The binder covers a largely nonpolar surface on a 4Fe-4S dicluster domain-containing protein, made up of the N-terminal helix, two proline-containing loops and a helix near the C-terminus. All structures and binding changes described here are computed predictions, not experimental observations.

Target sequence: MLKFLEEFSRKVMRLSLGISVNSSLCTGCHLCELVCSTYHFNKSSVELSRVIVYKDKASARFTPMLCVSCPGMPCARACPTGAIIENKQTGMPEVLVEKCSSCGECVKACPYMAIRFTPSVYAYPLICDLCGGDPQCVKVCWPGALTKATTLSEKFRGAAEARSIITGMISKYVR

The starting design is a 66-residue minibinder with two helices: QKKKKIKKLKKKIKKYYKKFMRYIKKMAKALEKNSPESEKEFLKLVEKVEKLAKIIEKLFIKLQKA

This is the structural model for those sequences.
């Protein structure tokens, strides 16, 4: 009974909290990336951000993307060293840097292209951790492109739309 | 009487939890396929999981009061 309630609570927690993306409101200002990098590294750099702003300069199309805590954790399943685990407090994927081989397989496995990995800048993949439950990017996103999710449907529909936009950008520039 | 009500609630919660976990597994498989059809299926499953979570939560509140 108690064990069953704990298991259910963890599964619901993993699916219920997070950040919703509304791509139509994104202005491409990069404030979310700057606050994310400052919060985690005390350094203002988009390349150290766990949120990624995707831009198509030709069409002035922009969208943020960040980890949405996928069921099945494809990033963890793809990791050859077991370096990616579930954080029990947030339900977000967490990279154990001491186990990470910097291979980038988690990046390829992410269905939302939400993992930043620039090894010349930082040796390990960067995955949104919700700032431990107090997401800083939501606080600075004045247009409302990043908000605290109120339902799972809102979160995943926003992520699907953002993914569609990002995929369209990549298709244009891949021969 | 009270014990019988608790037993019925626990059985109902277990039934819905099993269905909830089945949908979670289907959601994970739909993500792996990464097609327009599987994306639509994924979003439908999210709605079903959301409804099931609310049902289970209400049953837990009833169980807590019993």
């Amino acid at each position: 009974m108690l064990k069953f309630l704990e298991e259910f609570s963890r599964k619901v927690m993993r699916l219920s909290l997070g950040i919703s993306v509304n791509s139509s409101l994104c202005t491409g200002c990069h404030l979310c990336e700057l606050v994310c990098s400052t919060y985690h590294f005390n350094k203002s750099s988009v390349e150290l951000s766990r949120v990624i702003v995707y831009k198509d300069k030709a069409s002035a199309r922009f969208t943020p993307m960040l980890c949405v805590s996928c069921p099945g954790m494809p990033c963890a399943r793809a990791c050859p060293t077991g370096a990616i685990i579930e954080n029990k407090q947030t339900g977000m994927p967490e990279v154990l840097v001491e186990k990470c081989s910097s291979c980038g397989e988690c990046v390829k496995a992410c269905p939302y292209m939400a993992i930043r990995f620039t090894p010349s800048v930082y040796a390990y993949p960067l995955i949104c951790d919700l700032c431990g439950g107090d997401p800083q990017c939501v606080k600075v996103c004045w247009p409302g492109a990043l908000t605290k999710a109120t339902t799972l449907s809102e979160k995943f529909r926003g992520a699907a739309e953002a993914r569609s936009i990002i995929t369209g950008m990549i298709s244009k520039y891949v021969r | 009487q009270k014990k019988k009500k608790i037993k019925k609630l626990k059985k109902k919660i277990k039934k819905y939890y099993k269905k909830f976990m089945r949908y979670i597994k289907k959601m994970a498989k739909a993500l792996e396929k990464n097609s327009p059809e599987s994306e639509k299926e994924f979003l439908k499953l999210v709605e079903k999981v959301e409804k099931l979570a609310k049902i289970i939560e209400k049953l837990f509140i009833k169980l807590q009061k019993a």

Each mutant is built on, and compared with, the best design so far, called the template.

The first mutant combines I13F, F42Y and I56R. In the template, I13 rests on the target's F4, F42 on its P71 and F156, and I56 on its F8. Predicted binding weakens sharply, and the model cannot place the binder reliably. Added bulk, a hydroxyl or a charge could each disturb these nonpolar contacts, but their effects cannot be separated.

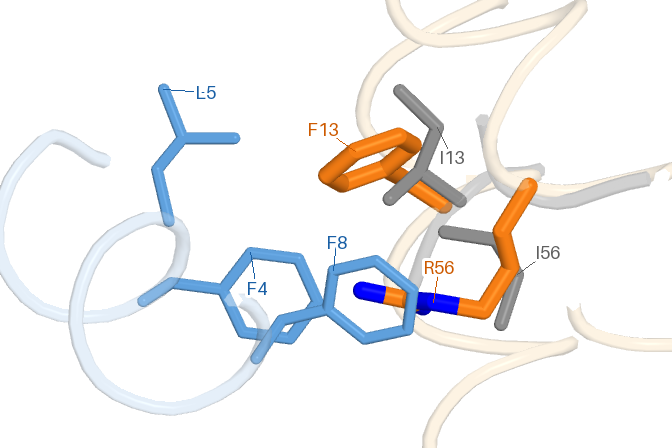
I56R and I13F near target F4, L5 and F8, with the mutant laid onto the template's pose; old side chains are gray, new ones orange and target residues blue. The close-ups each come from a single predicted structure, whose polar contacts are dashed; the text follows the consensus of the predictions, so the two can differ.

F20H, F60L and L63M come next. Binder F20 grazes target V12, F60 lies against target F4, L5 and F8, and L63 has no steady partner. Computed binding hardly moves, and the template stays. H20 meets target V12, L60 meets L5 and S9, and M63 reaches L5, so the new contacts may simply offset the lost ones.

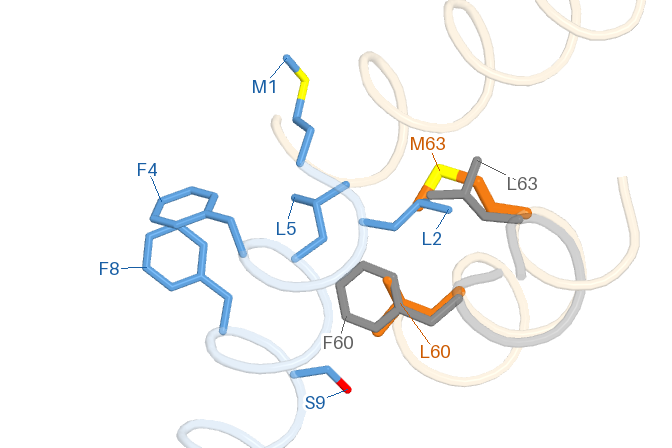
F60L and L63M beside target M1, L2, F4, L5, F8 and S9.

F20I, M27G and A28W alter the first helix, where F20 skims target V12 and both M27 and A28 sit on target P71. The set is predicted to weaken binding greatly, leaving no dependable pose. Glycine removes packing and destabilizes helices, while tryptophan may not fit where alanine did.

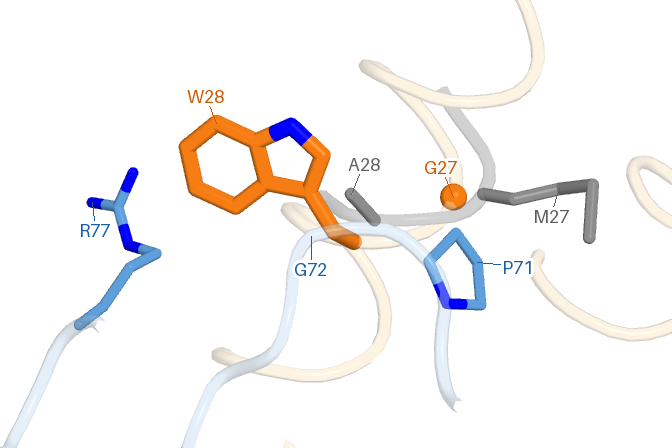
A28W and M27G with target P71, G72 and R77.

E50D shortens an acidic side chain in the second helix. E50 lies against target T151 and L152 and hydrogen bonds to the backbone of L152 and S153, as well as to the serine side chain. Computed binding goes up, and this mutant becomes the template. D50 keeps those hydrogen bonds and the packing on L152. They lie at the start of a target helix, where exposed backbone NH groups suit a carboxylate, and the shorter aspartate probably serves them with less flexibility to lose.

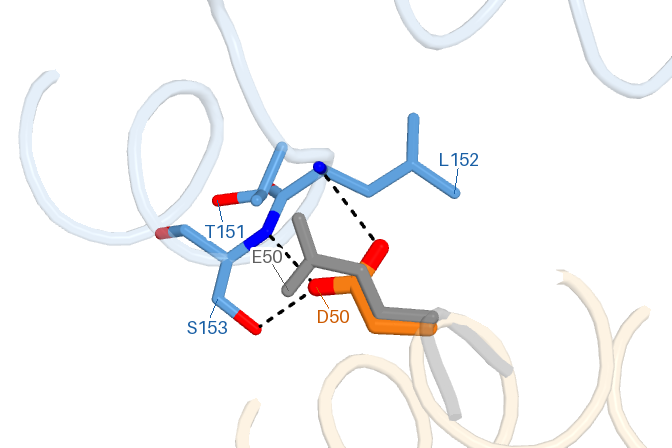
E50D at target T151, L152 and S153.

K14W replaces a lysine that only brushes target F4. Predicted binding is essentially unchanged, so the lysine is retained. The tryptophan does pack on F4, but this extra contact appears to add little.

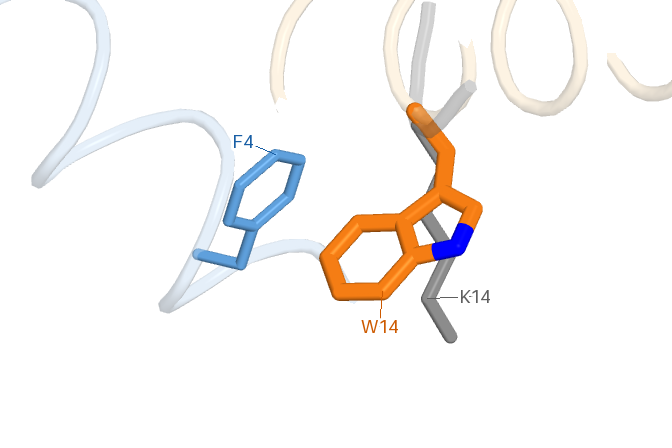
K14W next to target F4.

D50F puts an aromatic ring in place of the aspartate that hydrogen bonds to target L152 and S153. Computed binding drops steeply, and no trustworthy complex emerges. The ring cannot accept those hydrogen bonds and may also be too large.

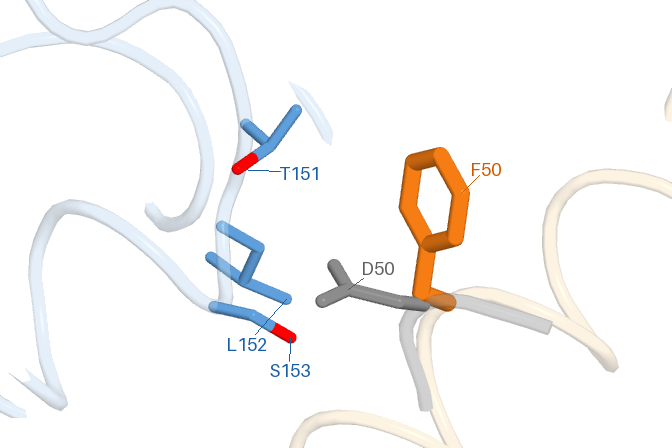
D50F near target T151, L152 and S153.

D50L exchanges the same aspartate, with its bonds to target L152 and S153, for a nonpolar residue of similar shape. This too is predicted to weaken binding severely, with no reliable pose. Since leucine is much closer to aspartate in size, the missing carboxylate is the likelier explanation for both results.

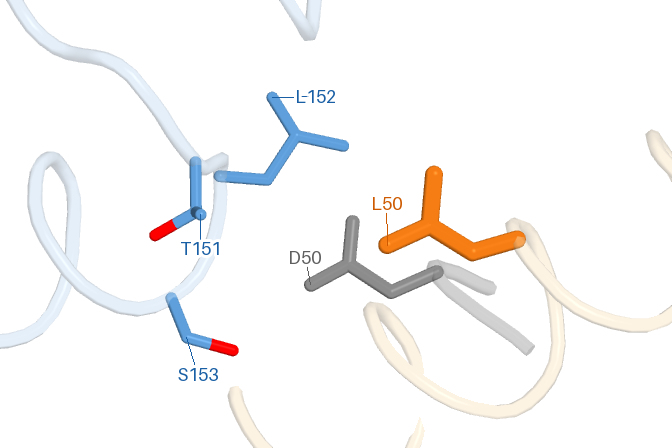
D50L near target T151, L152 and S153.

A28V, E39D and D50E are made together. A28 contacts target P71, E39 just reaches target A160, and D50 bonds to target L152 and S153. Computed binding goes down and the mutant is set aside. V28 adds target G72 and D39 forms a salt bridge with target R163, but E50 lacks the bond to the S153 backbone. The result agrees with the earlier preference for aspartate, though the other replacements may contribute.

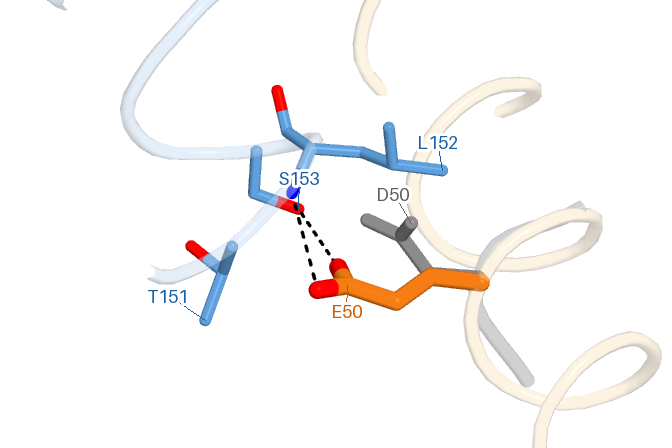
D50E beside target T151, L152 and S153.

The next mutant carries K10I, E39M and L43Q. K10 lies on target M1, E39 has marginal contact with target A160, and L43 rests on target F156 and R157. Together they are predicted to strengthen binding, and all three enter the template. I10 stays on M1, M39 packs against target P111, Y112 and R163, and Q43 touches A160 and hydrogen bonds to the F156 backbone. Binder Y17 also gains a hydrogen bond to target E7, while D50 loses its backbone bonds in this model. Better nonpolar coverage may help, but no single replacement can be credited.

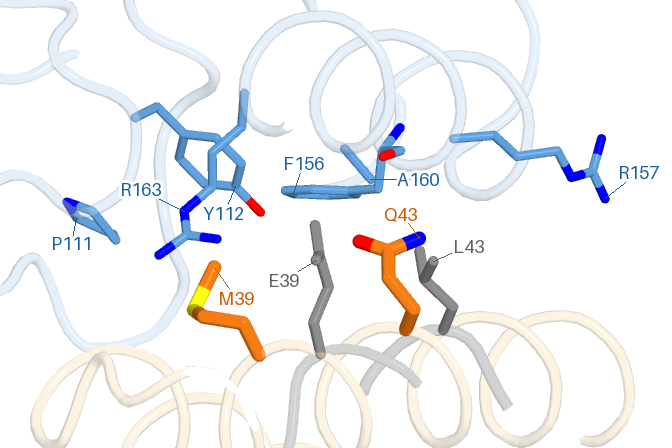
L43Q and E39M among target P111, Y112, F156, R157, A160 and R163.

V46A, I56A and I61K follow. V46 packs against target L152 and F156, I56 against target F8, and I61 has no lasting target contact. Computed binding rises, making this the new template. A46 touches target L152 and S153, A56 remains on F8, and K61 still has no partner. Binder I10 gains target F4, I13 gains L5 and F8, and D50 has its backbone bonds again. Smaller side chains may let the binder settle closer.

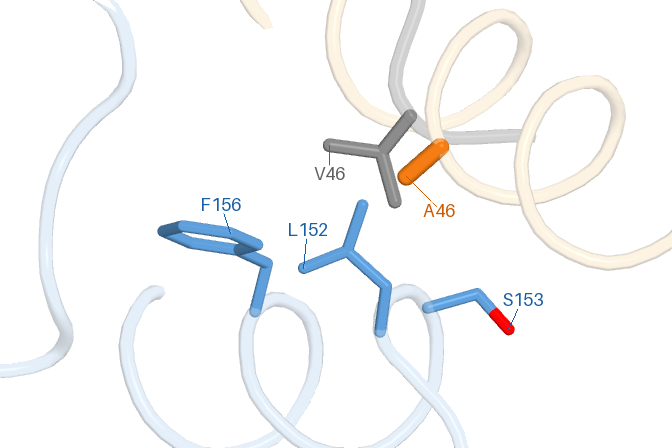
V46A with target L152, S153 and F156.

Y17F, E32D and D50E are all chemically conservative. Y17 packs on target F4 and F8 and hydrogen bonds to E7, E32 pairs with target R77, and D50 bonds to target L152 and S153. Predicted binding falls by a large margin, and the template is kept. F17 retains the packing but cannot make the hydrogen bond, D32 preserves the salt bridge, and E50 loses the bond to the L152 backbone. Binder M27 also comes away from target L152 and F156. Several small losses may be adding up.

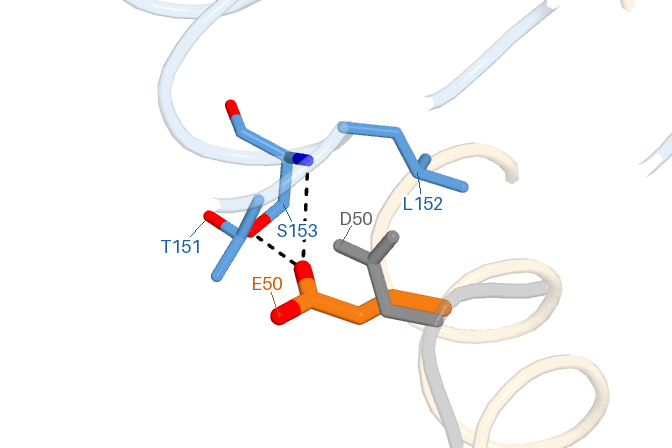
D50E at target T151, L152 and S153.

M21N changes a methionine that leans on target K11. Computed binding stays about level, and the replacement is not carried forward. The asparagine scarcely reaches K11, which suggests that this contact matters little.

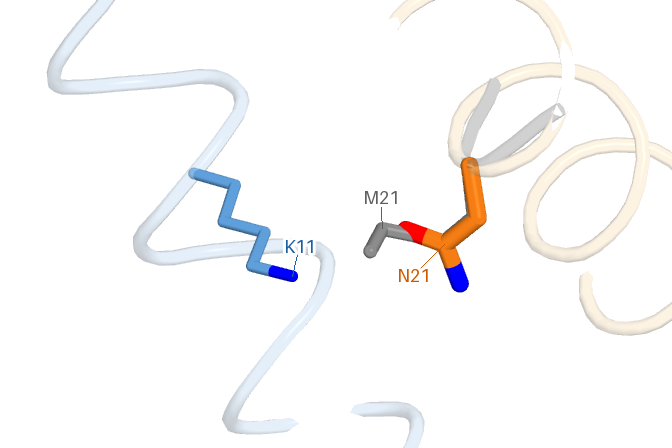
M21N beside target K11.

N34Q, E47I and F60Q span the binder's loop and second helix. N34 hydrogen bonds to target R163, E47 forms a salt bridge with target R157, and F60 covers target F8, S9 and V12. The combination is predicted to weaken binding and is dropped. Q34 packs on target P111, I47 only grazes S153, and Q60 hydrogen bonds to S9. That new bond apparently does not repay the loss of both arginine interactions and the aromatic packing.

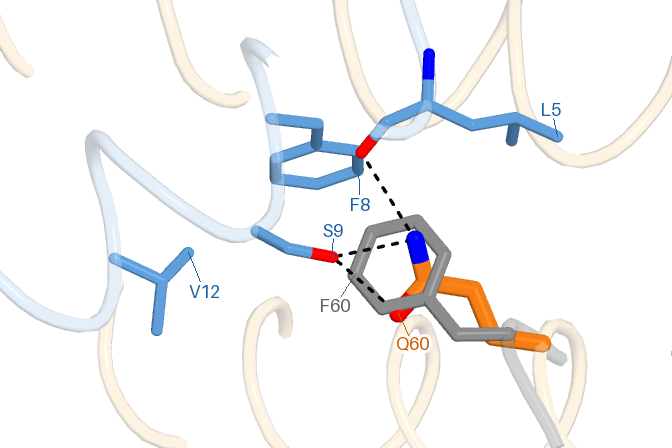
F60Q near target L5, F8, S9 and V12.

F20V, N34E and A46D are tested as a group. F20 now lies across target F8, K11 and L15, N34 bonds to target R163, and A46 fits against target L152 and S153. Computed binding goes far down, with no credible pose. Valine may be too short to fill the phenylalanine's place, and D46 would put a charge against the leucine, one helical turn from the binder's own D50.

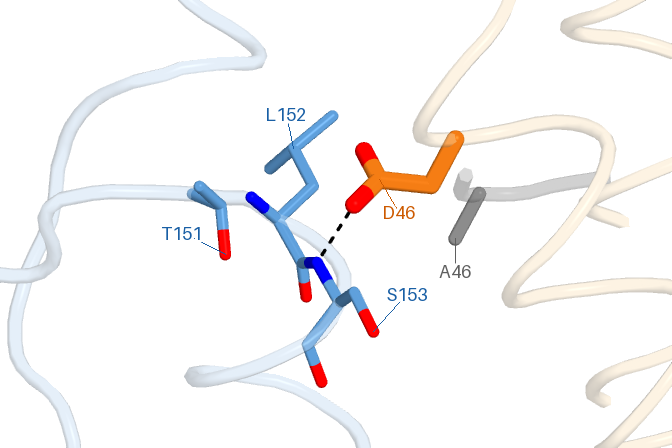
A46D near target T151, L152 and S153.

A46V alone restores the original valine where alanine touches target L152 and S153. It is predicted to weaken binding, so alanine stays. V46 adds contact with target F156, but binder M27 loses target L152 and F156, and A28 loses target P71. The branched side chain seems to hold the first helix away, supporting a role for V46A in the earlier gain.

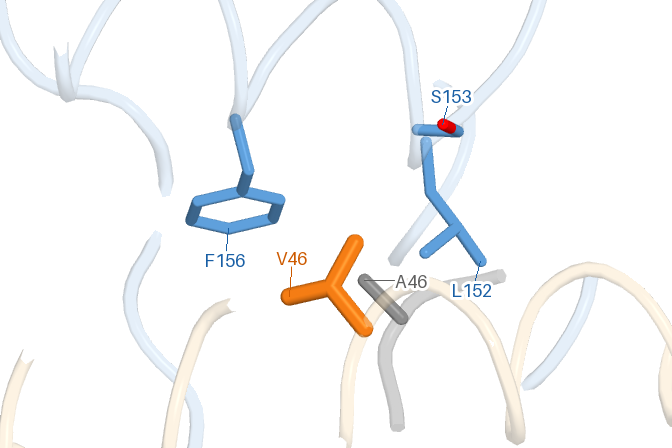
A46V against target L152, S153 and F156.

E32A, D50G and F60E replace the partner of target R77, the aspartate bonded to target L152 and S153, and the ring on target F8, S9 and V12. Predicted binding declines drastically, and the binder has no well-defined position. Losing the carboxylate at 50 could be enough, given the single replacements there, but the deleted salt bridge and a charge on the nonpolar patch may add to the loss.

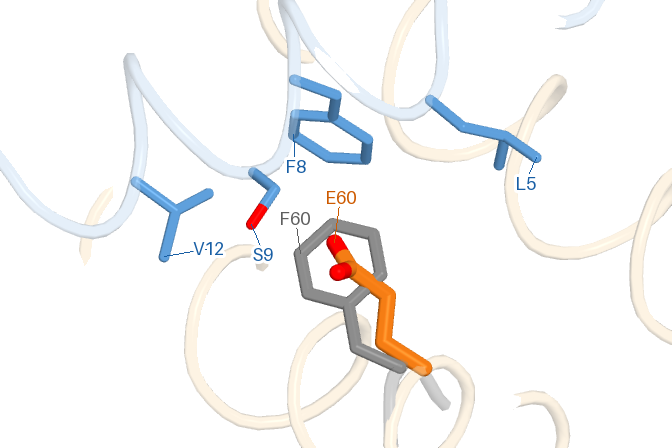
F60E near target L5, F8, S9 and V12, with the mutant laid onto the template's pose.

The best design carries K10I, E39M, L43Q, V46A, E50D, I56A and I61K. Its interface is modelled confidently, and it is predicted to bind far more strongly than the start. Its sequence is: QKKKKIKKLIKKIKKYYKKFMRYIKKMAKALEKNSPESMKEFQKLAEKVDKLAKIAEKLFKKLQKA

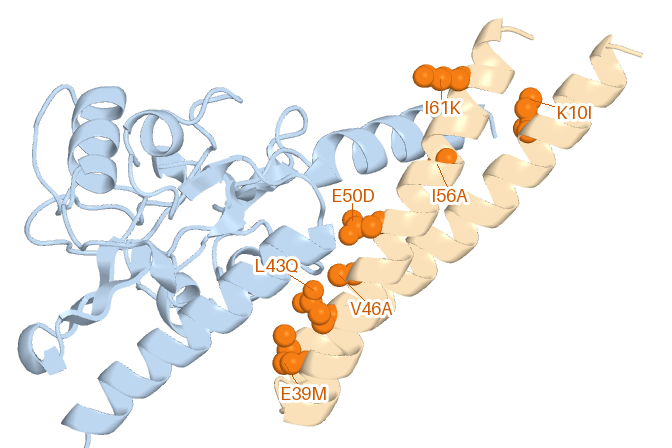
The final complex, with the target pale blue, the binder pale orange and the side chains that differ from the start as orange spheres.

The predictions most clearly favor aspartate at binder position 50, hydrogen bonded to target L152 and S153, and alanine at 46, where a small side chain appears to leave room for M27. Glutamate at 50 and valine at 46 do less well, and nonpolar residues at 50 are best avoided.

The other preferences rest on grouped replacements and modelled contacts. The target's N-terminal helix, around F4 and F8, is covered by the binder's nonpolar or aromatic I10, I13, Y17, F20, A56 and F60. Binder M27, A28 and F42 enclose target P71, while L31 lies on P111 and Y112. Polar partners complete the site: Y17 for target E7, E32 for R77, E47 for R157, N34 for R163, and Q43, now bonded to the S153 backbone. M39 has no steady contact in the final model, and positions 14 and 21 each tolerate the replacement tried. The predictions argue against putting charges on the nonpolar patches, or adding bulk where the binder already fits closely.